Biochemist: A tryptophan sits on a strand of this target, a GNAT family protein from Betaproteobacteria, with an aspartate and leucines nearby. What are we pairing with it?

The target sequence is: MNIRRLLVSDAPAVQALRLAGLLEAPTAFGSSHEEEKDWPTSVVATLLQHGVDLAFFGAFRAQSLIGAVAFDRERVTHRSHKGLIWGMYVLPDYRSMGVARALLAHLLAFAADVPGVRQLNATVNSGNAIALRLFESFGFRAFGVEPDAMFIAGQFHSETHLCLHLSSTSTR

The starting 68-residue minibinder is: GFFSRFGDSRRRRLLPFILILIRALRPRNPGAARNLRRRYRRVDPDSEDAIRELLSAVIRAFARVDAQ

Here is the predicted structure of the unmutated complex.
Amino acid sequence: MNIRRLLVSDAPAVQALRLAGLLEAPTAFGSSHEEEKDWPTSVVATLLQHGVDLAFFGAFRAQSLIGAVAFDRERVTHRSHKGLIWGMYVLPDYRSMGVARALLAHLLAFAADVPGVRQLNATVNSGNAIALRLFESFGFRAFGVEPDAMFIAGQFHSETHLCLHLSSTSTR
Amino acid sequence: GFFSRFGDSRRRRLLPFILILIRALRPRNPGAARNLRRRYRRVDPDSEDAIRELLSAVIRAFARVDAQ
Repeated sequence: MNIRRLLVSDAPAVQALRLAGLLEAPTAFGSSHEEEKDWPTSVVATLLQHGVDLAFFGAFRAQSLIGAVAFDRERVTHRSHKGLIWGMYVLPDYRSMGVARALLAHLLAFAADVPGVRQLNATVNSGNAIALRLFESFGFRAFGVEPDAMFIAGQFHSETHLCLHLSSTSTR
Repeated sequence: GFFSRFGDSRRRRLLPFILILIRALRPRNPGAARNLRRRYRRVDPDSEDAIRELLSAVIRAFARVDAQ
């Protein structure tokens, strides 16, 4: 298994993985398959070629993309010390094999070298105990629950908000 | 807000993406990019519907230039 930053040439694979996740695990995402199914691949490619402030990481088995996660630095001046983690997804056949852990570890190493980023935030469906334990195992701490954060298939879903504070030396 | 628990950070996550896409559209269709940038500046950051509508307009503009 290989973890690397995703490139413009990965756009079709990234889009396919994301669309698969939107169908398979809709409670893990803030958007829906219906919203994204017709996006041009050029939109995905545009997001992948962005600089240090927006980076996507992929897990590969041989040449197949099997999981991904995004690091997304906030760009508003008063919030630019914050990095967001979103889009964590691993194909069902590759779960419980340490893929999500490896992706998160790679992202954290990347974020530690982004000048000025002092904390990372993530949002997880409150019913996803496996994801919650994963983030907590890296030192993330829950700081709130957003009730009725999403309405999916006739049910409301709460979201747990987590934060990890990076060391004071990470800006160097 | 009176009932706000976490503010509006989720809705605001779309705004940086919208701006990235508008900027990337500019060399391909300067007129559309200029009109979308104007809408971006005026969008109500507390209206999820307005933000999603703007994103949809940007996506359609990409689809149009890709078809050329």

Structural biologist: Every structure and outcome we discuss is computed, and none is measured. The binder's first helix runs past the target's Trp86, Asp72 and Leu47, while its third helix meets the target's Trp39, Val43 and Glu35. Substituted residues are always the binder's, and the partners they touch are the target's.

Biochemist: Take alanine in place of Phe6, which has no stable partner, and tyrosine in place of Arg10, which forms a salt bridge with Glu146. How would they change the interaction?

Structural biologist: They likely wouldn't change it, so the starting design remains the current lead. The binder shifts, Ala6 grazes Glu146 and Ala149, and Tyr10 grazes Gly30. The salt bridge seems dispensable.

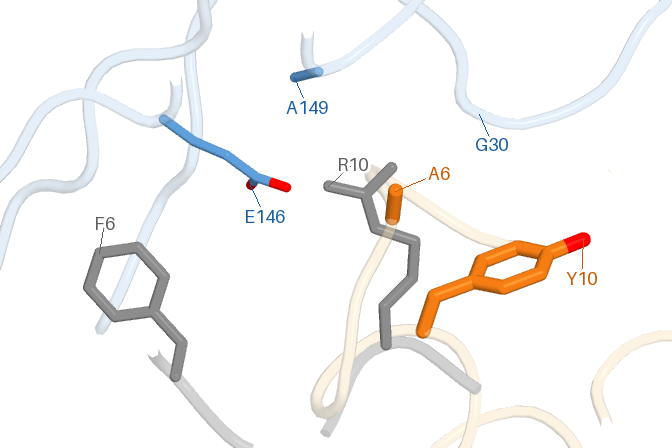
Ala6 and Tyr10 with the target's Gly30, Glu146 and Ala149; close-ups show old side chains gray, new ones orange and target residues blue. Throughout, dashed lines are the polar contacts of just the one model drawn; the description keeps to bonds found in a majority of the models.

Biochemist: Next is tyrosine in place of Phe6, with leucine in place of Phe17, which rests against Leu54, Asp72 and Trp86. Does this variant gain or lose affinity?

Structural biologist: Neither; predicted affinity is conserved. Tyr6 finds no lasting partner, and Leu17 only brushes those three residues and Leu47. The phenyl ring is apparently not essential there.

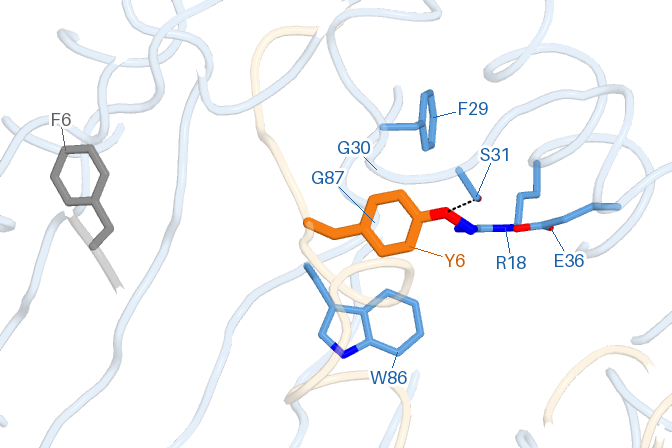
Tyr6 with the target's Phe29, Gly30 and Trp86.

Biochemist: On the third helix, Leu55 brushes Trp39 and Phe62 leans on Val43. Is phenylalanine in place of Leu55, with arginine in place of Phe62, harmful or helpful?

Structural biologist: Very harmful, by prediction. The binder can't be placed reliably. A charge beside nonpolar Val43 or extra bulk beside Trp39 could be responsible.

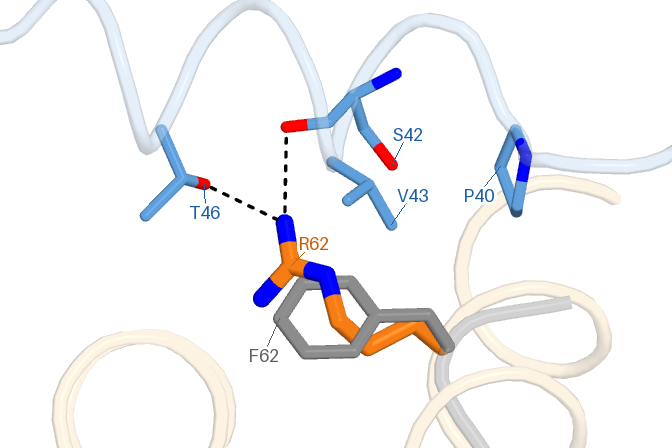
Arg62 with the target's Pro40, Ser42, Val43 and Thr46.

Biochemist: Evaluate aspartate in place of Leu21, which nestles among Val43, Thr46 and Leu47, with lysine in place of Arg28, which skims Ser42.

Structural biologist: It probably underperforms the current lead by far, and no trustworthy binding arrangement emerges. I suspect the aspartate, since burying a carboxylate against nonpolar side chains costs it its water.

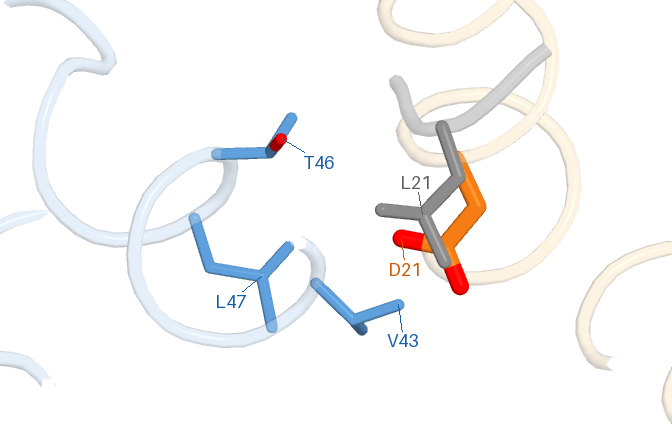
Asp21 laid onto the earlier pose, with the target's Val43, Thr46 and Leu47.

Biochemist: Does valine in place of the unengaged Phe6, with glutamate in place of Phe17 beside Leu54, Asp72 and Trp86, damage the interface?

Structural biologist: Yes, binding likely suffers badly. In a shifted pose, Val6 meets Met88 and Phe135, while Glu17 touches Leu47 and lies near Asp72. Repulsion between those two carboxylates is a plausible cause.

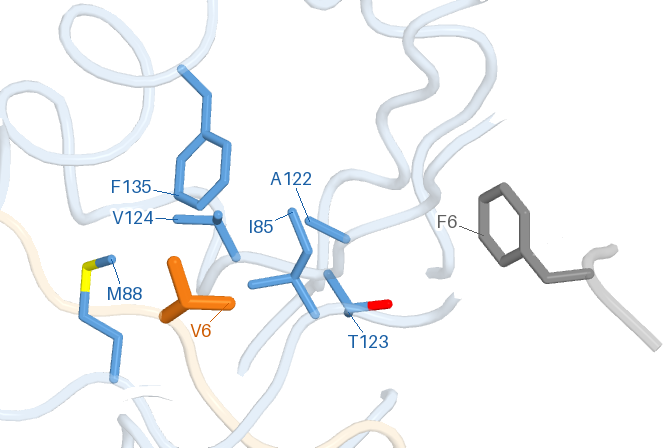
Val6 with the target's Met88, Thr123 and Phe135.

Biochemist: Arg5, in a loop, has no regular partner, and Ile20 lies against His50. What would glutamate in place of Arg5 and threonine in place of Ile20 do?

Structural biologist: They would greatly weaken the predicted interaction. Glu5 stays unengaged, while Thr20 keeps the His50 contact and adds a hydrogen bond to it. Losing nonpolar surface may outweigh that bond, but the contacts don't settle it.

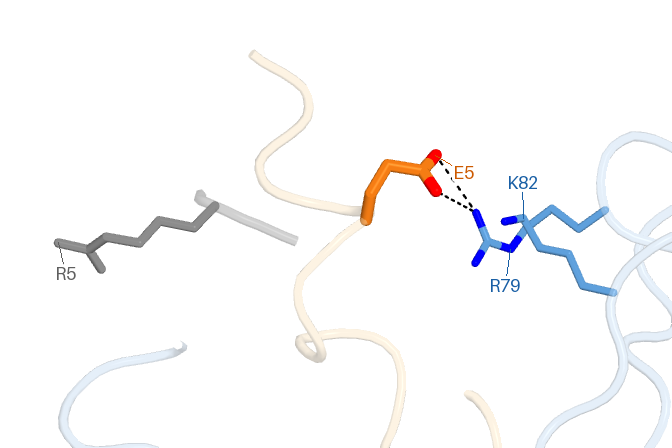
Glu5 with the target's Arg79 and Lys82.

Biochemist: Arg52 pairs with Glu35 and hydrogen-bonds to the Gly30 backbone; Phe62 covers Val43. Is affinity gained or lost with lysine in place of Arg52 and glutamine in place of Phe62?

Structural biologist: The variant is predicted to lose affinity. Lys52 keeps the salt bridge but not the backbone bond, and the binder's Arg13 picks up Glu74. Gln62 still reaches Val43, though a polar amide probably covers it less well than a ring.

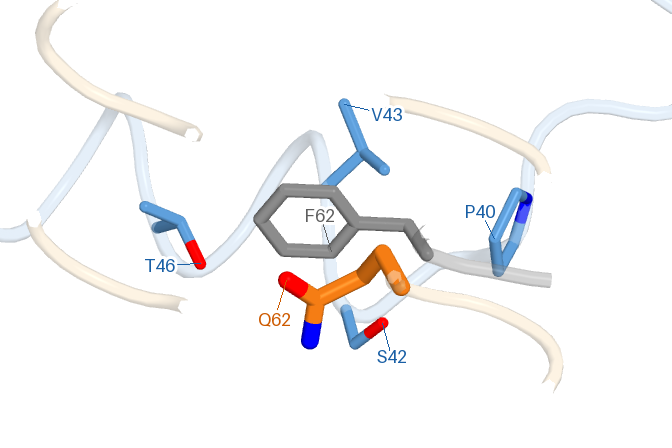
Gln62 with the target's Pro40, Ser42, Val43 and Thr46.

Biochemist: Consider histidine in place of Phe17, by Leu54, Asp72 and Trp86, and aspartate in place of Leu19, which makes no consistent contact. Helpful or harmful?

Structural biologist: Very helpful in the prediction, and this becomes the current lead. The binder resettles, with His17 against Leu47 and Trp86 and hydrogen-bonded to Asp72, and the binder's Ile20 also reaches Leu47. Histidine offers both a flat ring and a hydrogen-bond donor, which plausibly suits this partly nonpolar, partly acidic patch. Asp19 has no partner, but an indirect contribution can't be excluded.

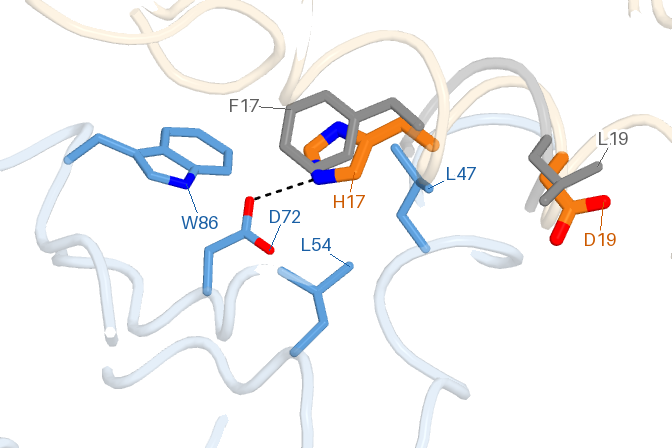
His17 and Asp19 with the target's Leu47, Leu54, Asp72 and Trp86.

Biochemist: Ile20 now touches Leu47 and His50, and Arg52 pairs with Glu35. Evaluate arginine in place of Ile20 with lysine in place of Arg52.

Structural biologist: It probably underperforms the current lead. Arg20 only skims Thr46 and Gln49, Lys52 hardly reaches Glu35, and the binder's His17 trades Trp86 for Leu54. Removing a compact nonpolar anchor may unseat the helix.

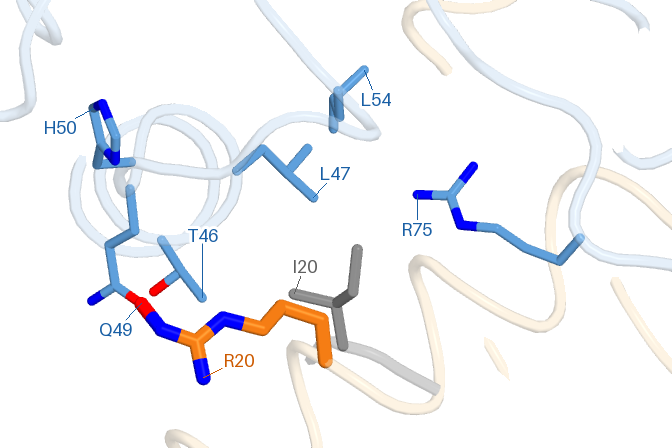
Arg20 with the target's Thr46, Leu47, Gln49 and His50.

Biochemist: Does tyrosine in place of Phe6, now grazing Thr123, with leucine in place of Arg52, the partner of Glu35, hurt the interface?

Structural biologist: Yes, predicted binding suffers severely. Tyr6 still grazes Thr123, but Leu52 engages nothing, and the binder's Leu55 leaves Trp39. Since Tyr6 is tolerated in an earlier variant, the lost charge pair is the likelier cause.

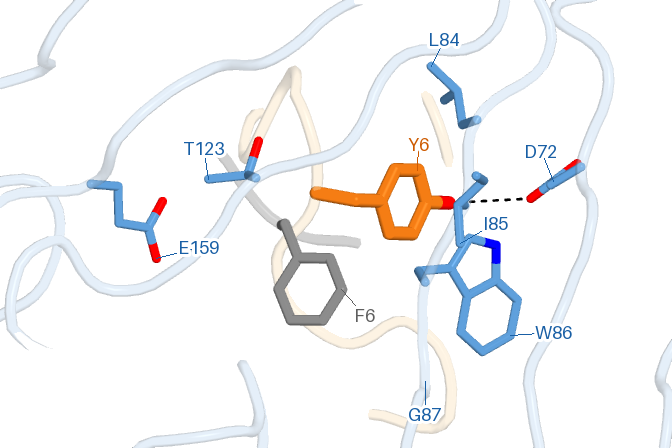
Tyr6 with the target's Leu84, Trp86 and Thr123.

Biochemist: How would glycine in place of Pro16, which presses on Arg75, and lysine in place of Arg52, opposite Glu35, change the interaction?

Structural biologist: They would strengthen it, as modelled, making this the current lead. The pose adjusts, Gly16 just brushes Arg75, and Lys52 both lies along Glu35 and forms the salt bridge. Lys52 also appears in two poorer variants, so removing a proline from mid-helix may be what helps, though neither substitution is tested alone.

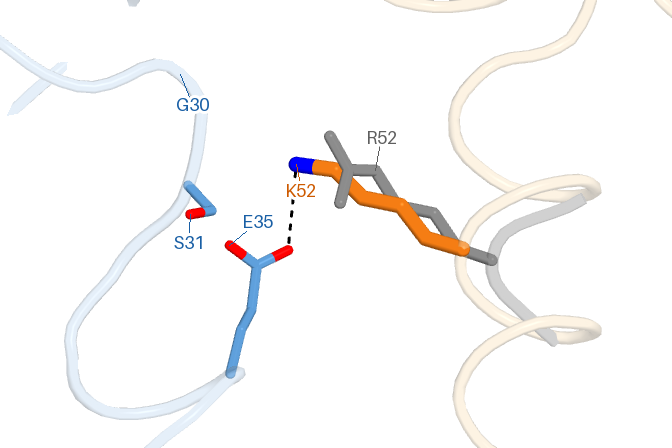
Lys52 with the target's Gly30, Ser31 and Glu35.

Biochemist: Arg13 lies across Asp72 and Trp86, and Leu21 among Val43, Thr46 and Leu47. Does glycine in place of Arg13, with phenylalanine in place of Leu21, gain or lose affinity?

Structural biologist: It loses a great deal of predicted affinity. Gly13 contacts nothing, and although Phe21 keeps the same neighbors, the binder's Ser9 leaves Leu84 and its Ile20 leaves Leu47. Uncovering Trp86, loosening the helix with another glycine, or crowding by the ring could each contribute.

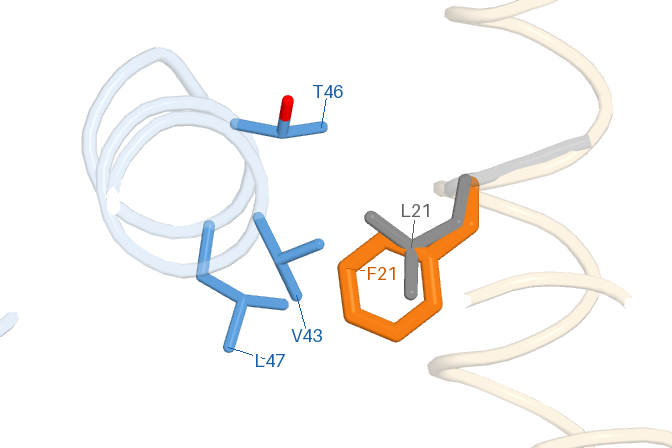
Phe21 with the target's Val43, Thr46 and Leu47.

Biochemist: Neither Ser4 nor Asp8 holds on to the target. Is glutamate in place of Ser4, with threonine in place of Asp8, helpful or harmful?

Structural biologist: Neither; the prediction is roughly neutral. The new side chains also stay free, which probably explains the tolerance.

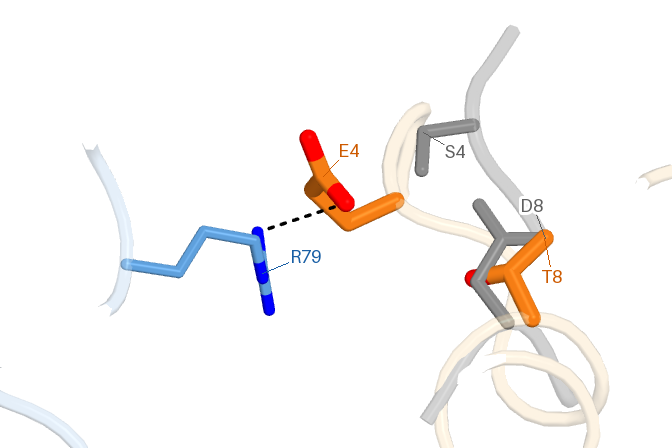
Glu4 and Thr8 with the target's Arg79.

Biochemist: Evaluate lysine in place of Arg13, over Asp72 and Trp86, with glutamine in place of Gly16, which brushes Arg75.

Structural biologist: It probably matches the current lead. Lys13 keeps only Trp86, while Gln16 hydrogen-bonds to Asp72 and the backbones of Arg73 and Arg75. Those bonds may merely offset lost contacts, or repay the cost of shedding water.

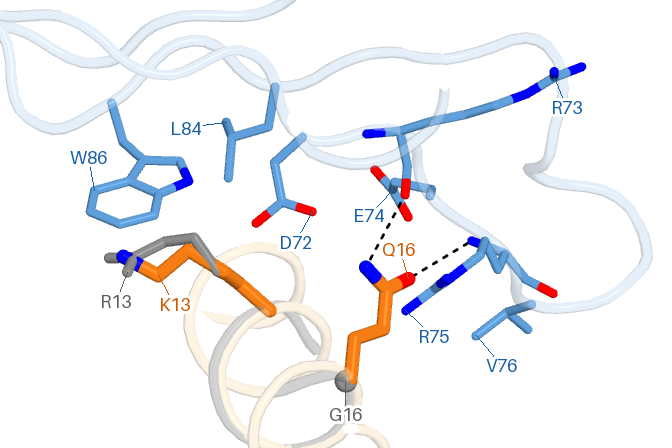
Gln16 and Lys13 with the target's Asp72, Arg73, Arg75 and Trp86.

Biochemist: Ile59 spans Trp39 and Val43, and Phe62 also touches Val43. Does methionine in place of Ile59, with tyrosine in place of Phe62, damage the interface?

Structural biologist: No, binding likely holds. Both keep their partners and add Pro40, and Tyr62 reaches Ser42. Preserving nonpolar and aromatic character seems sufficient, with no evident reward for the extra reach.

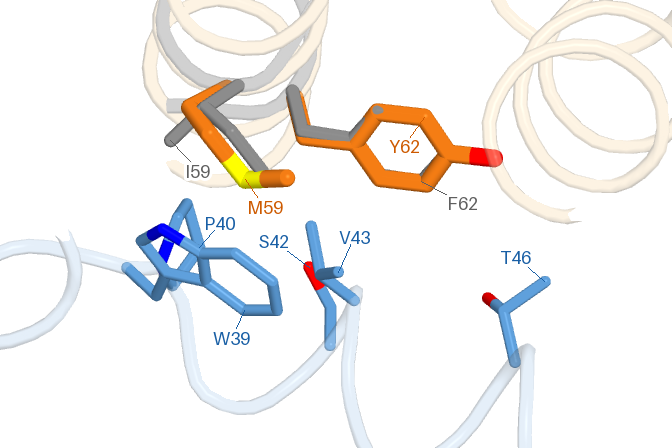
Tyr62 and Met59 with the target's Trp39, Pro40, Ser42 and Val43.

Biochemist: Arg10 now forms a salt bridge with Glu159, and Arg13 covers Asp72 and Trp86. What would phenylalanine in place of Arg10 and glutamate in place of Arg13 do?

Structural biologist: They would weaken the computed interaction. Phe10 settles against Gly30. Glu13 touches and hydrogen-bonds to Trp86, but brings negative charge close to Asp72, the same liability suspected for the binder's Glu17.

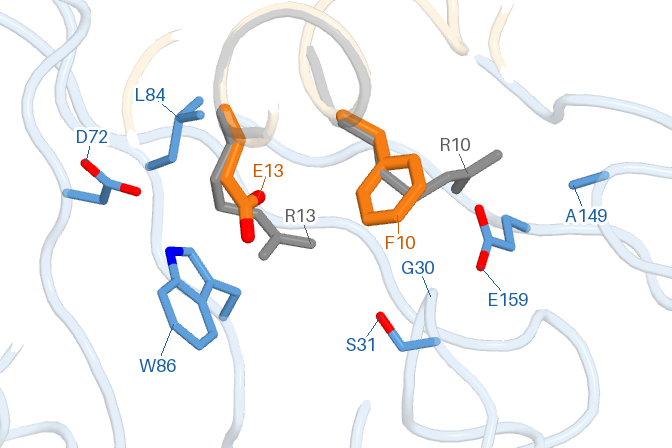
Glu13 and Phe10 with the target's Gly30, Asp72, Trp86 and Glu159.

Biochemist: Arg12 pairs with Glu74 and rests against Val76 and the like-charged Arg79. Is affinity gained or lost with leucine in place of Arg12 and lysine in place of Arg10, the partner of Glu159?

Structural biologist: Neither; it is expected to be conserved. Both salt bridges go, but Lys10 bonds to the Gly30 backbone, Leu12 keeps Val76 and Arg79 without the repulsion, and the binder's Ser9 hydrogen-bonds to Glu74 and Arg79. The changes may balance.

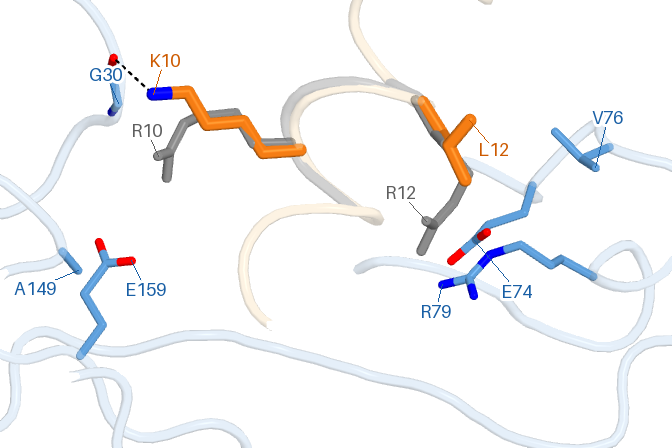
Leu12 and Lys10 with the target's Gly30, Glu74, Val76, Arg79 and Glu159.

Biochemist: Is glutamate in place of Arg10, with histidine in place of Arg12, helpful or harmful? Their salt bridges with Glu159 and Glu74 are again at stake.

Structural biologist: Neither, by prediction. Glu10 merely skims Gly30, while His12 stays against Val76 and, like the binder's Ser9, hydrogen-bonds to Glu74 and Arg79. Even charge reversal is tolerated at position 10, suggesting its salt bridge matters little.

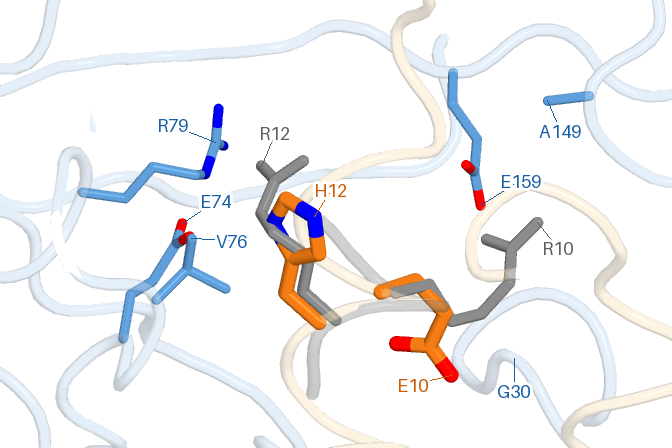
His12 and Glu10 with the target's Gly30, Glu74, Val76 and Arg79.

Biochemist: Which design comes out best overall?

Structural biologist: The one carrying Gly16, His17, Asp19 and Lys52. It is predicted to bind far better than the start, with a confidently modelled interface.

Its sequence is: GFFSRFGDSRRRRLLGHIDILIRALRPRNPGAARNLRRRYRRVDPDSEDAIKELLSAVIRAFARVDAQ

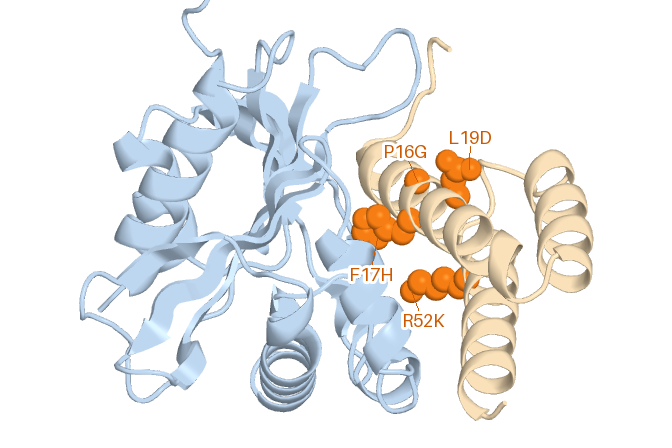
The final complex, target pale blue and binder pale orange, with the side chains changed from the start as orange spheres.

Biochemist: So what does this target want from a binder?

Structural biologist: The substitutions come in pairs, so single-position preferences are inferences. On the binder's first helix, the predictions favor histidine at 17, bonding to the target's Asp72 beside Trp86, and a long positive side chain at 13 over the same patch. They favor aliphatic residues at 20 and 21 against the target's Leu47, and possibly something other than proline at 16.

On the third helix, they favor lysine or arginine at 52 for the target's Glu35, and nonpolar or aromatic cover for its Trp39 and Val43: leucine at 55, isoleucine or methionine at 59, and phenylalanine or tyrosine at 62. Binder positions 4, 8, 10 and 12 look permissive. The predictions disfavor acids at 13 or 17, glycine at 13, and polar or charged residues at 20, 21 or 62, and extra bulk at 21 or 55 is also suspect.